# A nanobody against biotin carboxyl carrier protein

A proline at the end of an acidic loop offers a small nonpolar surface in an otherwise highly charged site. It belongs to the target, the bacterial biotin carboxyl carrier protein of acetyl-CoA carboxylase.

Target sequence: MNLKQIKELIELMNKNKLEEIEFAKGDLRICLRKKGKKVIQEISDKKKREKEEKEELEKEKLVEIKSPIVGTFYRASSPDAEPFVEVGDEIEKEQTVCIIEAMKVMNEIKSEVKGKVEKILVNNGEAVEFDQPLFLLRVTE

Starting nanobody: QVQLQESGGGLVQAGGSLRLSCAVSGITFSDYSMYWYRQAPGKQRELVAIIKDGGRAFYADSAKGRFTISRDNTKNTVYLQMDNLKPEDTAVYYCNAISYYNEYWGQGTQVTVSS

Folding the sequences together gives this model.
Amino acid sequence: MNLKQIKELIELMNKNKLEEIEFAKGDLRICLRKKGKKVIQEISDKKKREKEEKEELEKEKLVEIKSPIVGTFYRASSPDAEPFVEVGDEIEKEQTVCIIEAMKVMNEIKSEVKGKVEKILVNNGEAVEFDQPLFLLRVTE
Amino acid sequence: QVQLQESGGGLVQAGGSLRLSCAVSGITFSDYSMYWYRQAPGKQRELVAIIKDGGRAFYADSAKGRFTISRDNTKNTVYLQMDNLKPEDTAVYYCNAISYYNEYWGQGTQVTVSS
């Protein structure tokens, strides 16, 4: 449930002159009541409590890092180096996660998002295609 | 409830073929990328193949040239055709569905390749 949908409910409530509207889906419950000019203030107070609960139950997205080119996947900058990332590592935006070697050029692949490495989808030294998933990240919104 | 049910496993001699199926319910199947994983006893679960929601497929090196992943969005089913099977292909094979918000696993189907 996003803020846009809540605003649509408020507009519907006002447009149809409703005194109260209740929406429930899963573990989310929203009740909007008009009580003079206090409806928005009451909703604000409930949103603050629900926001704190949602932060404890926060959804995590699963996002792929894909190869931008055809080439060979490497987990490290050289055979002697440690891998850039391992499963379970927290990674930062713009952090190098692997190299794709194409036509003898080493191309660093960087994460566009902050997140946790959930899976590594290619073995070191394997060939990869354009748009092939390389990593699965768990990203907190 | 979301369910992923693998089938089609069994015992086969080396060089033989099997076709695995994974029937999916409780999701909008066409929105999901589908994965096949396998896990041999005492080993980590490893990726075998991916088929994206648009139908493009990717394979682990161990599967290239022998395995084919496909999907039928009208039947909410993903398939893994396994040809020229080897004893090292012996494992429990798992179906896996991934979208932006959710990941689901099947219970697995045993594939045993005898020499």
């Amino acid at each position: 449930m996003n803020l846009k949908q809540i605003k649509e409910l408020i507009e519907l409530m006002n447009k149809n002159k409703l005194e109260e509207i209740e929406f429930a889906k899963g573990d989310l419950r929203i009740c909007l009541r008009k009580k003079g000019k206090k409806v928005i203030q009451e909703i604000s107070d409930k949103k603050k409590r629900e926001k704190e609960e949602k932060e404890e139950l926060e959804k995590e997205k699963l996002v792929e890092i894909k190869s931008p080119i055809v080439g060979t996947f490497y987990r490290a900058s050289s055979p002697d180096a440690e891998p850039f990332v391992e499963v379970g590592d927290e990674i930062e935006k713009e952090q190098t996660v692997c190299i794709i070697e194409a036509m003898k050029v080493m191309n660093e692949i960087k994460s566009e998002v902050k997140g946790k490495v959930e899976k590594i989808l290619v073995n070191n030294g394997e060939a990869v295609e354009f748009d092939q998933p390389l990593f699965l990240l768990r990203v907190t919104e | 409830q979301v369910q992923l049910q693998e089938s089609g496993g069994g015992l086969v001699q080396a060089g033989g073929s099997l076709r695995l199926s994974c029937a999916v319910s409780g999701i909008t199947f066409s929105d999901y990328s589908m994965y096949w994983y396998r896990q041999a006893p005492g080993k980590q679960r490893e990726l075998v193949a991916i088929i994206k929601d648009g139908g493009r497929a990717f394979y682990a090196d161990s599967a290239k040239g022998r395995f084919t992943i496909s999907r039928d969005n009208t039947k909410n089913t993903v398939y893994l055709q396994m040809d020229n099977l080897k004893p090292e292909d012996t494992a429990v094979y798992y179906c896996n569905a991934i979208s932006y918000y959710n990941e689901y696993w099947g219970q697995g189907t045993q594939v045993t390749v005898s020499s």

Numbering is sequential along each chain and follows no antibody scheme. The proline, target P133, lies against binder I50 and F58 in CDR2, while CDR3 reaches toward target K61, L62 and K119. All structures here are predictions, and every change in binding comes from a model scoring those structures, with nothing measured. Each mutant is made from the template, meaning the best design so far.

## CDR3 and the target's lysines

Y100R replaces a CDR3 tyrosine whose backbone hydrogen-bonds to the backbone of target L62. Computed binding goes up, and the mutant becomes the template. R100 keeps that bond and also rests against target K61, while binder D61 gains a backbone hydrogen bond to target E126. The added contacts may outweigh the cost of bringing two positive side chains together.

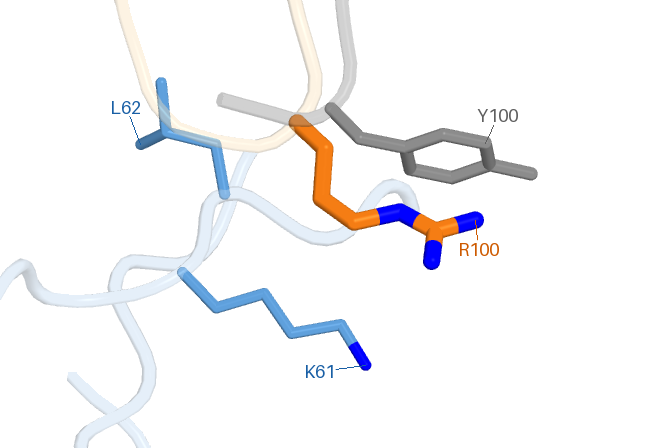
Y100R beside target K61 and L62, with the old side chain gray, the new one orange and target residues blue. The close-ups each come from a single predicted structure, whose polar contacts are dashed; some don't hold up in repeat predictions, and the text doesn't count them.

E103G removes a CDR3 glutamate that forms a salt bridge with target K119 but also sits near the negative target E118. The mutant scores far below the template. The model cannot place it reliably on the target. Losing the charge pair is a plausible cause, and glycine may also loosen the loop.

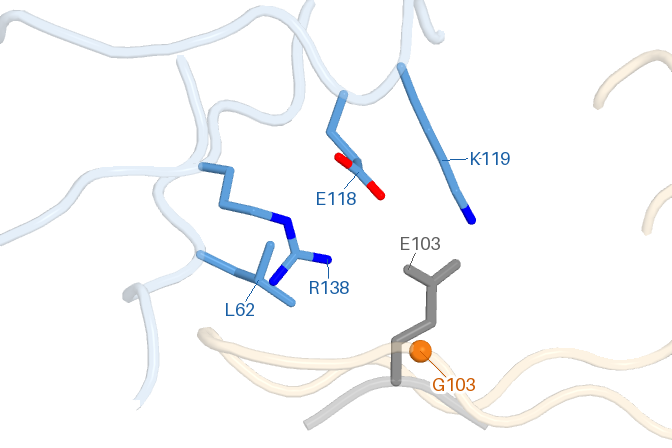
E103G laid onto the template's pose, with target L62, E118, K119 and R138.

## CDR2 and the acidic loop

Binder R56 makes a salt bridge with target E129 and a hydrogen bond to the backbone of target F130. With R56K, the design ranks far lower, and no dependable binding pose emerges. Lysine keeps the charge but lacks arginine's broad hydrogen-bonding head, which may matter in this template, though there are no new contacts to confirm it.

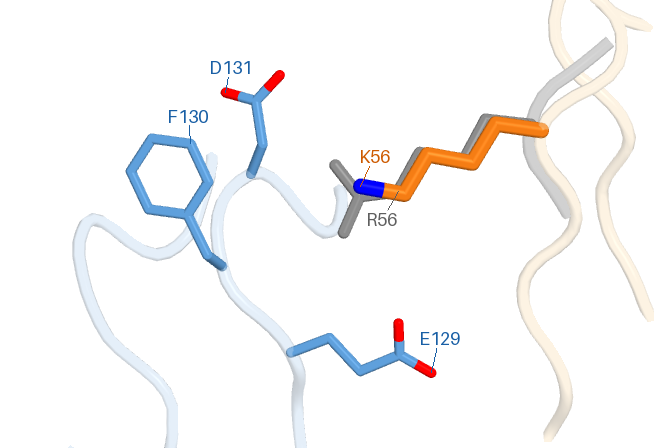
R56K laid onto the template's pose, with target E129, F130 and D131.

F58Y adds a hydroxyl to the CDR2 ring that lies across target E129, D131, Q132 and P133. This mutant is far inferior by the score, and its position on the target is uncertain. The ring may fit too closely to accept an extra polar group.

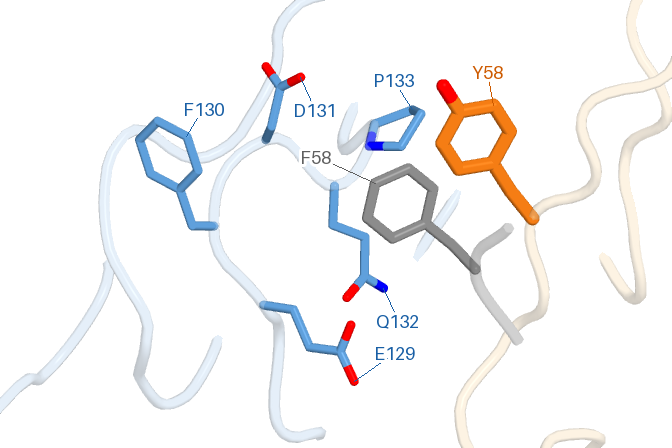
F58Y beside the target loop from E129 to P133.

## CDR3 and the target's leucines

I98V and S99A arrive together in CDR3, where I98 contacts target L136 and S99 only grazes target L62. The pair scores above the template, and both replacements are carried forward. V98 still meets L136, and A99 stays at the fringe of L62. Slightly smaller side chains may help the loop settle, but the contacts show no clear cause, and neither replacement can be credited alone.

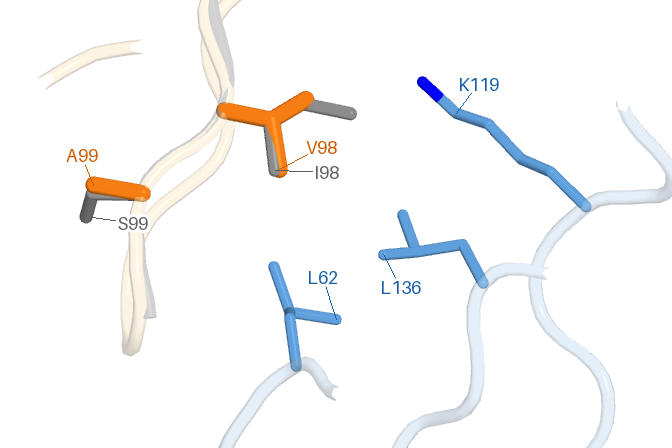
I98V and S99A, with the old binder laid onto the new pose, near target L62, K119 and L136.

V98Y puts an aromatic ring in place of the valine touching target L136. Computed binding goes down sharply, and the model finds no convincing arrangement for the complex. Tyrosine is probably too bulky for this space.

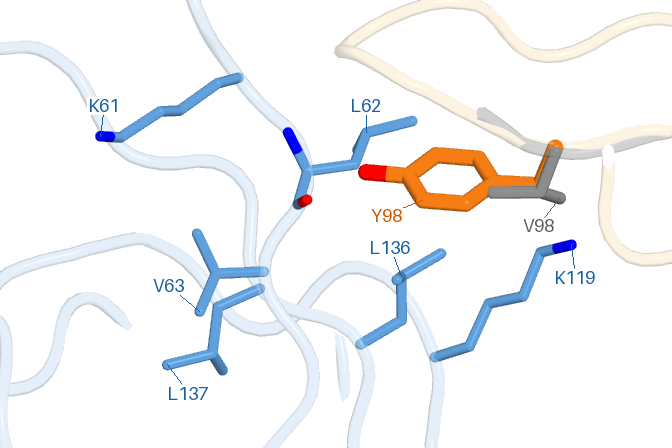
V98Y laid onto the template's pose, with target K61, L62, V63, K119, L136 and L137.

## CDR1 and the CDR3 tip

I27D introduces a negative charge at a CDR1 position that has no consistent contact with the target. The mutant ranks higher and becomes the template. D27 makes no lasting contact either, so the interface does not explain the gain. An indirect effect on loop shape is possible.

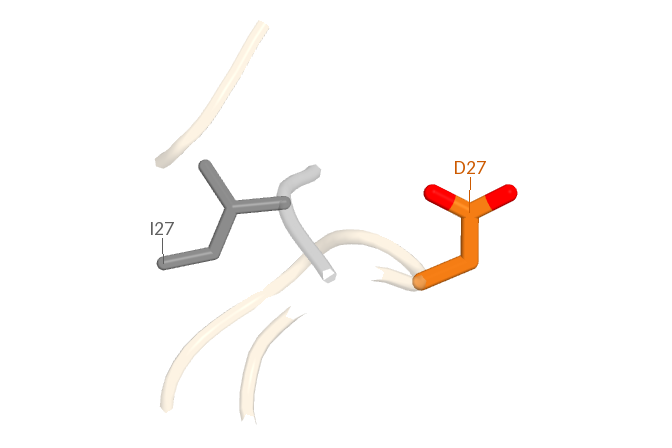
I27D, with the old binder laid onto the new pose and no target residue near enough to draw.

Y101M replaces a CDR3 tyrosine that leans on target K59 and K61 and makes a backbone hydrogen bond to target R138. The result scores below the template. M101 keeps the bond and the K61 contact but trades K59 for target L57 and E60, and the charge of binder R100 is no longer close to K61. A flat ring may suit the long lysine side chains better than flexible methionine does.

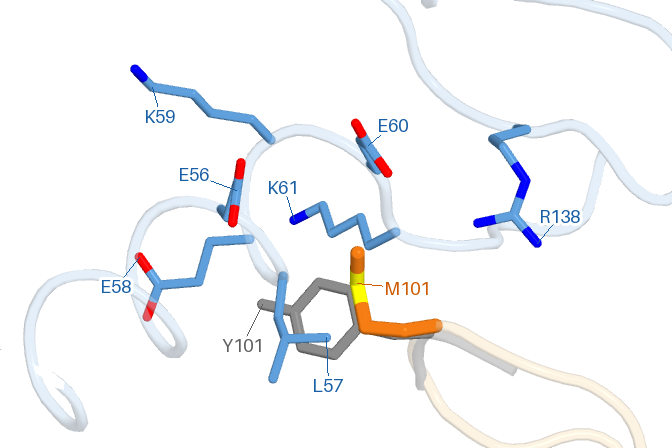
Y101M with target E56 through K61 and R138.

## Across the CDR2 and CDR3 faces

F58M and Y59P alter neighbours in CDR2: F58 covers the target loop around P133, and Y59 just brushes target Q132. The double mutant is far inferior by the score, with no trustworthy pose to inspect. Loss of the F58 ring, backbone strain from proline, or both could be responsible.

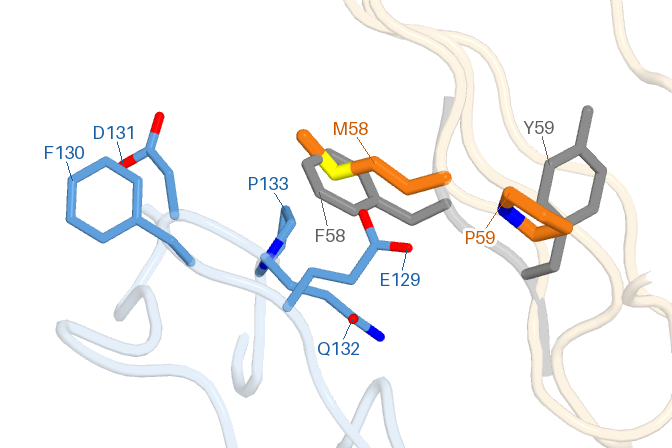
F58M and Y59P beside target E129 through P133.

A99P changes the CDR3 alanine that makes only glancing contact with target L62. Computed binding goes down steeply. P99 touches L62 just as lightly, and binder Y37 gains a contact with target K119, so the contacts do not account for the drop. Proline may restrict the backbone next to the hydrogen bond between binder R100 and target L62.

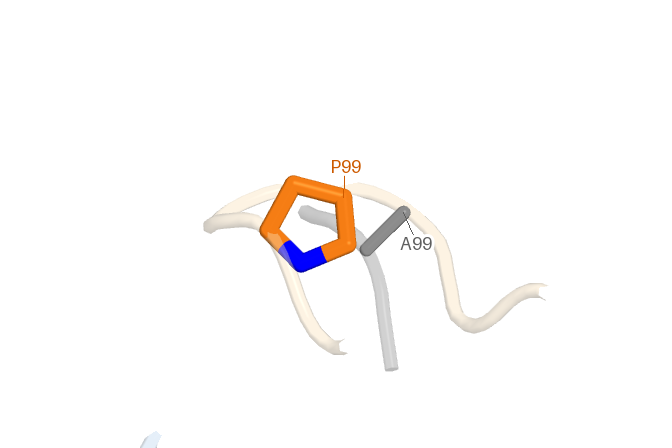
A99P, with no target residue near enough to draw.

K52R in CDR2 is paired with V98M in CDR3. Binder K52 forms a salt bridge with target E64 near the positive target K66, while V98 sits against target L136. Together the replacements rank far lower than the template. R52 keeps the E64 bridge, presses against K66, and gains both a salt bridge to target D131 and a hydrogen bond to its backbone. M98 reaches target L62 as well as L136, and binder R100 and E103 lose their close approaches to like charges. These apparently helpful changes leave the loss unexplained, although crowding at either position is possible.

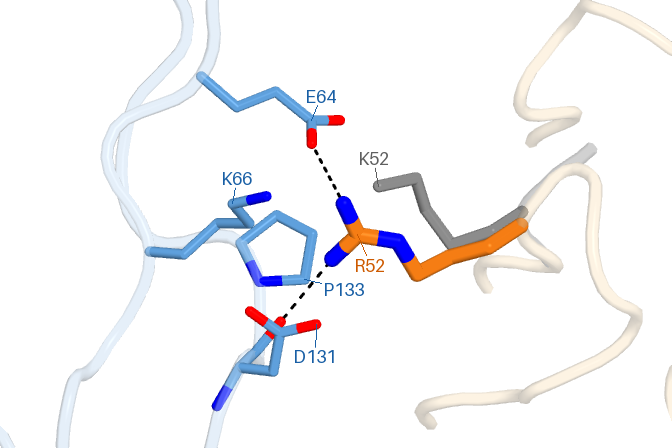
K52R with target E64, K66, D131 and P133.

F58P exchanges the ring lying over target E129, D131, Q132 and P133 for proline. The mutant scores far below the template and cannot be placed with any certainty. Along with the tyrosine result, this suggests that the site favors phenylalanine's particular size and nonpolar face. Proline may also distort the binder's backbone.

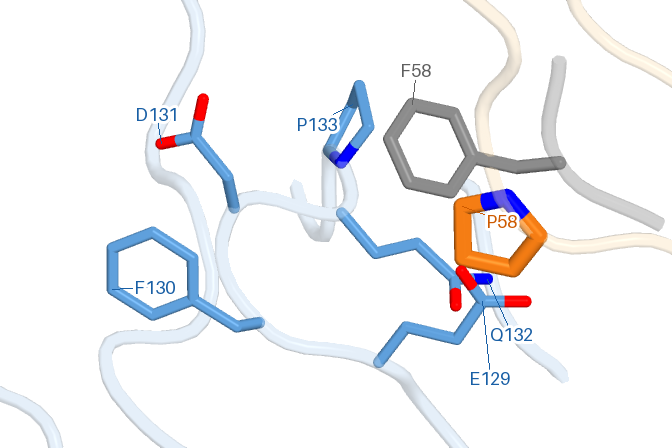
F58P laid onto the template's pose, with target E129 through P133.

A99K brings a long, positive side chain to the position skimming target L62. By the score, it is far inferior. K99 still scarcely meets L62, while binder Y37 and W105 gain contacts with target K119 and binder E103 gains a salt bridge to target R138. Those gains do not explain the result. Since proline also fares badly here, the loop's own shape may call for a small residue with an ordinary backbone.

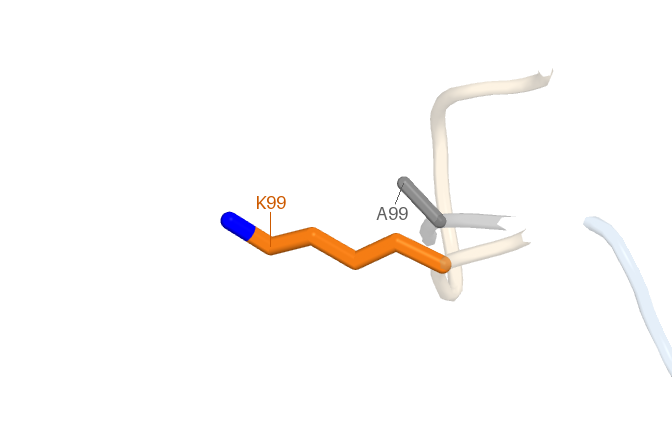
A99K, with no target residue close enough to show.

V98K substitutes lysine for the valine against target L136. Computed binding goes down by a large margin, and the pose is unresolved. As with tyrosine, a larger and more polar side chain seems a poor match for a compact hydrophobic contact. Nearby target K119 could add repulsion.

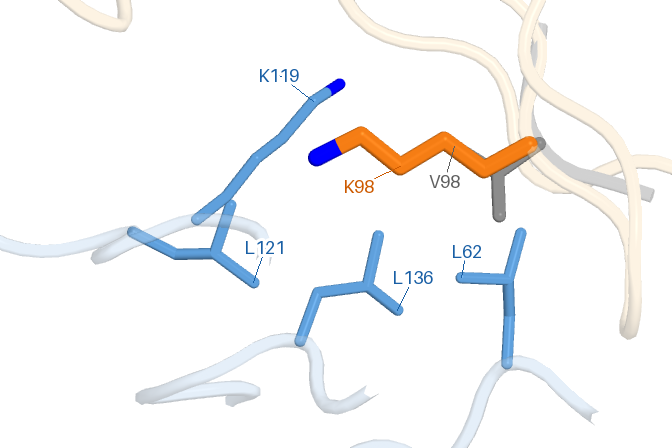
V98K laid onto the template's pose, with target L62, K119, L121 and L136.

R56K recurs on the present template, where R56 forms salt bridges with target E129 and D131 and hydrogen-bonds to the backbone of target F130. The mutant ranks about level with the template, which is retained. K56 loses those polar bonds and only brushes F130. Set beside the earlier large drop, this suggests that the value of arginine depends on the rest of the binder, or that the prediction is unsteady here.

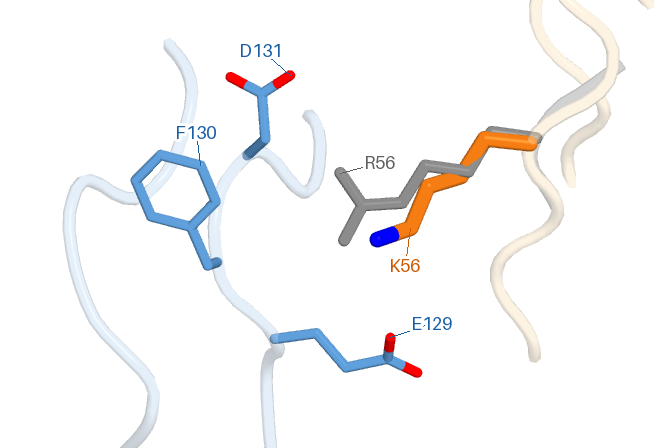
R56K beside target E129, F130 and D131.

## The whole interface

The best design carries I27D, I98V, S99A and Y100R. It ranks far higher than the starting nanobody, and its interface is predicted with moderate confidence.

Final nanobody: QVQLQESGGGLVQAGGSLRLSCAVSGDTFSDYSMYWYRQAPGKQRELVAIIKDGGRAFYADSAKGRFTISRDNTKNTVYLQMDNLKPEDTAVYYCNAVARYNEYWGQGTQVTVSS

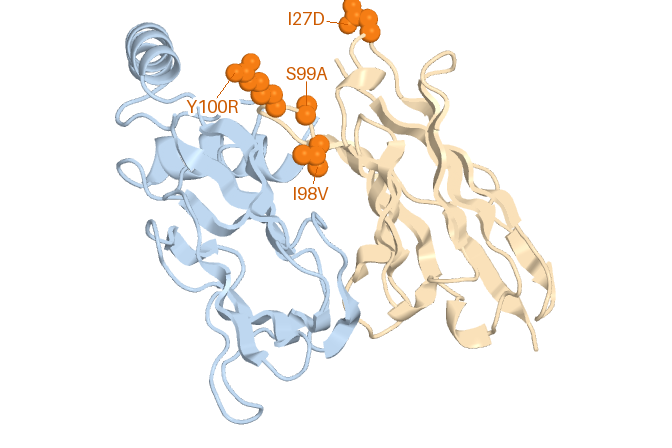
The final complex, with the target pale blue, the binder pale orange and side chains that differ from the start as orange spheres.

At the target's acidic loop, the predictions favor phenylalanine at binder position 58, lying over target P133 beside binder I50. Binder K52 and R56 supply positive partners for target E64, E129 and D131, although the R56 salt bridges appear dispensable in the final template.

In CDR3, the predictions favor a compact hydrophobic residue at 98 against target L136 and a small one at 99. They also favor arginine at 100 and tyrosine at 101 beside target K61, and glutamate at 103 opposite target K119. Away from the interface, aspartate is preferred to isoleucine at binder position 27.

The choices to avoid in the binder are tyrosine or proline at 58, bulky or positive side chains at 98, proline or lysine at 99, methionine at 101 and glycine at 103. Extra contacts alone do not ensure stronger predicted binding to this target.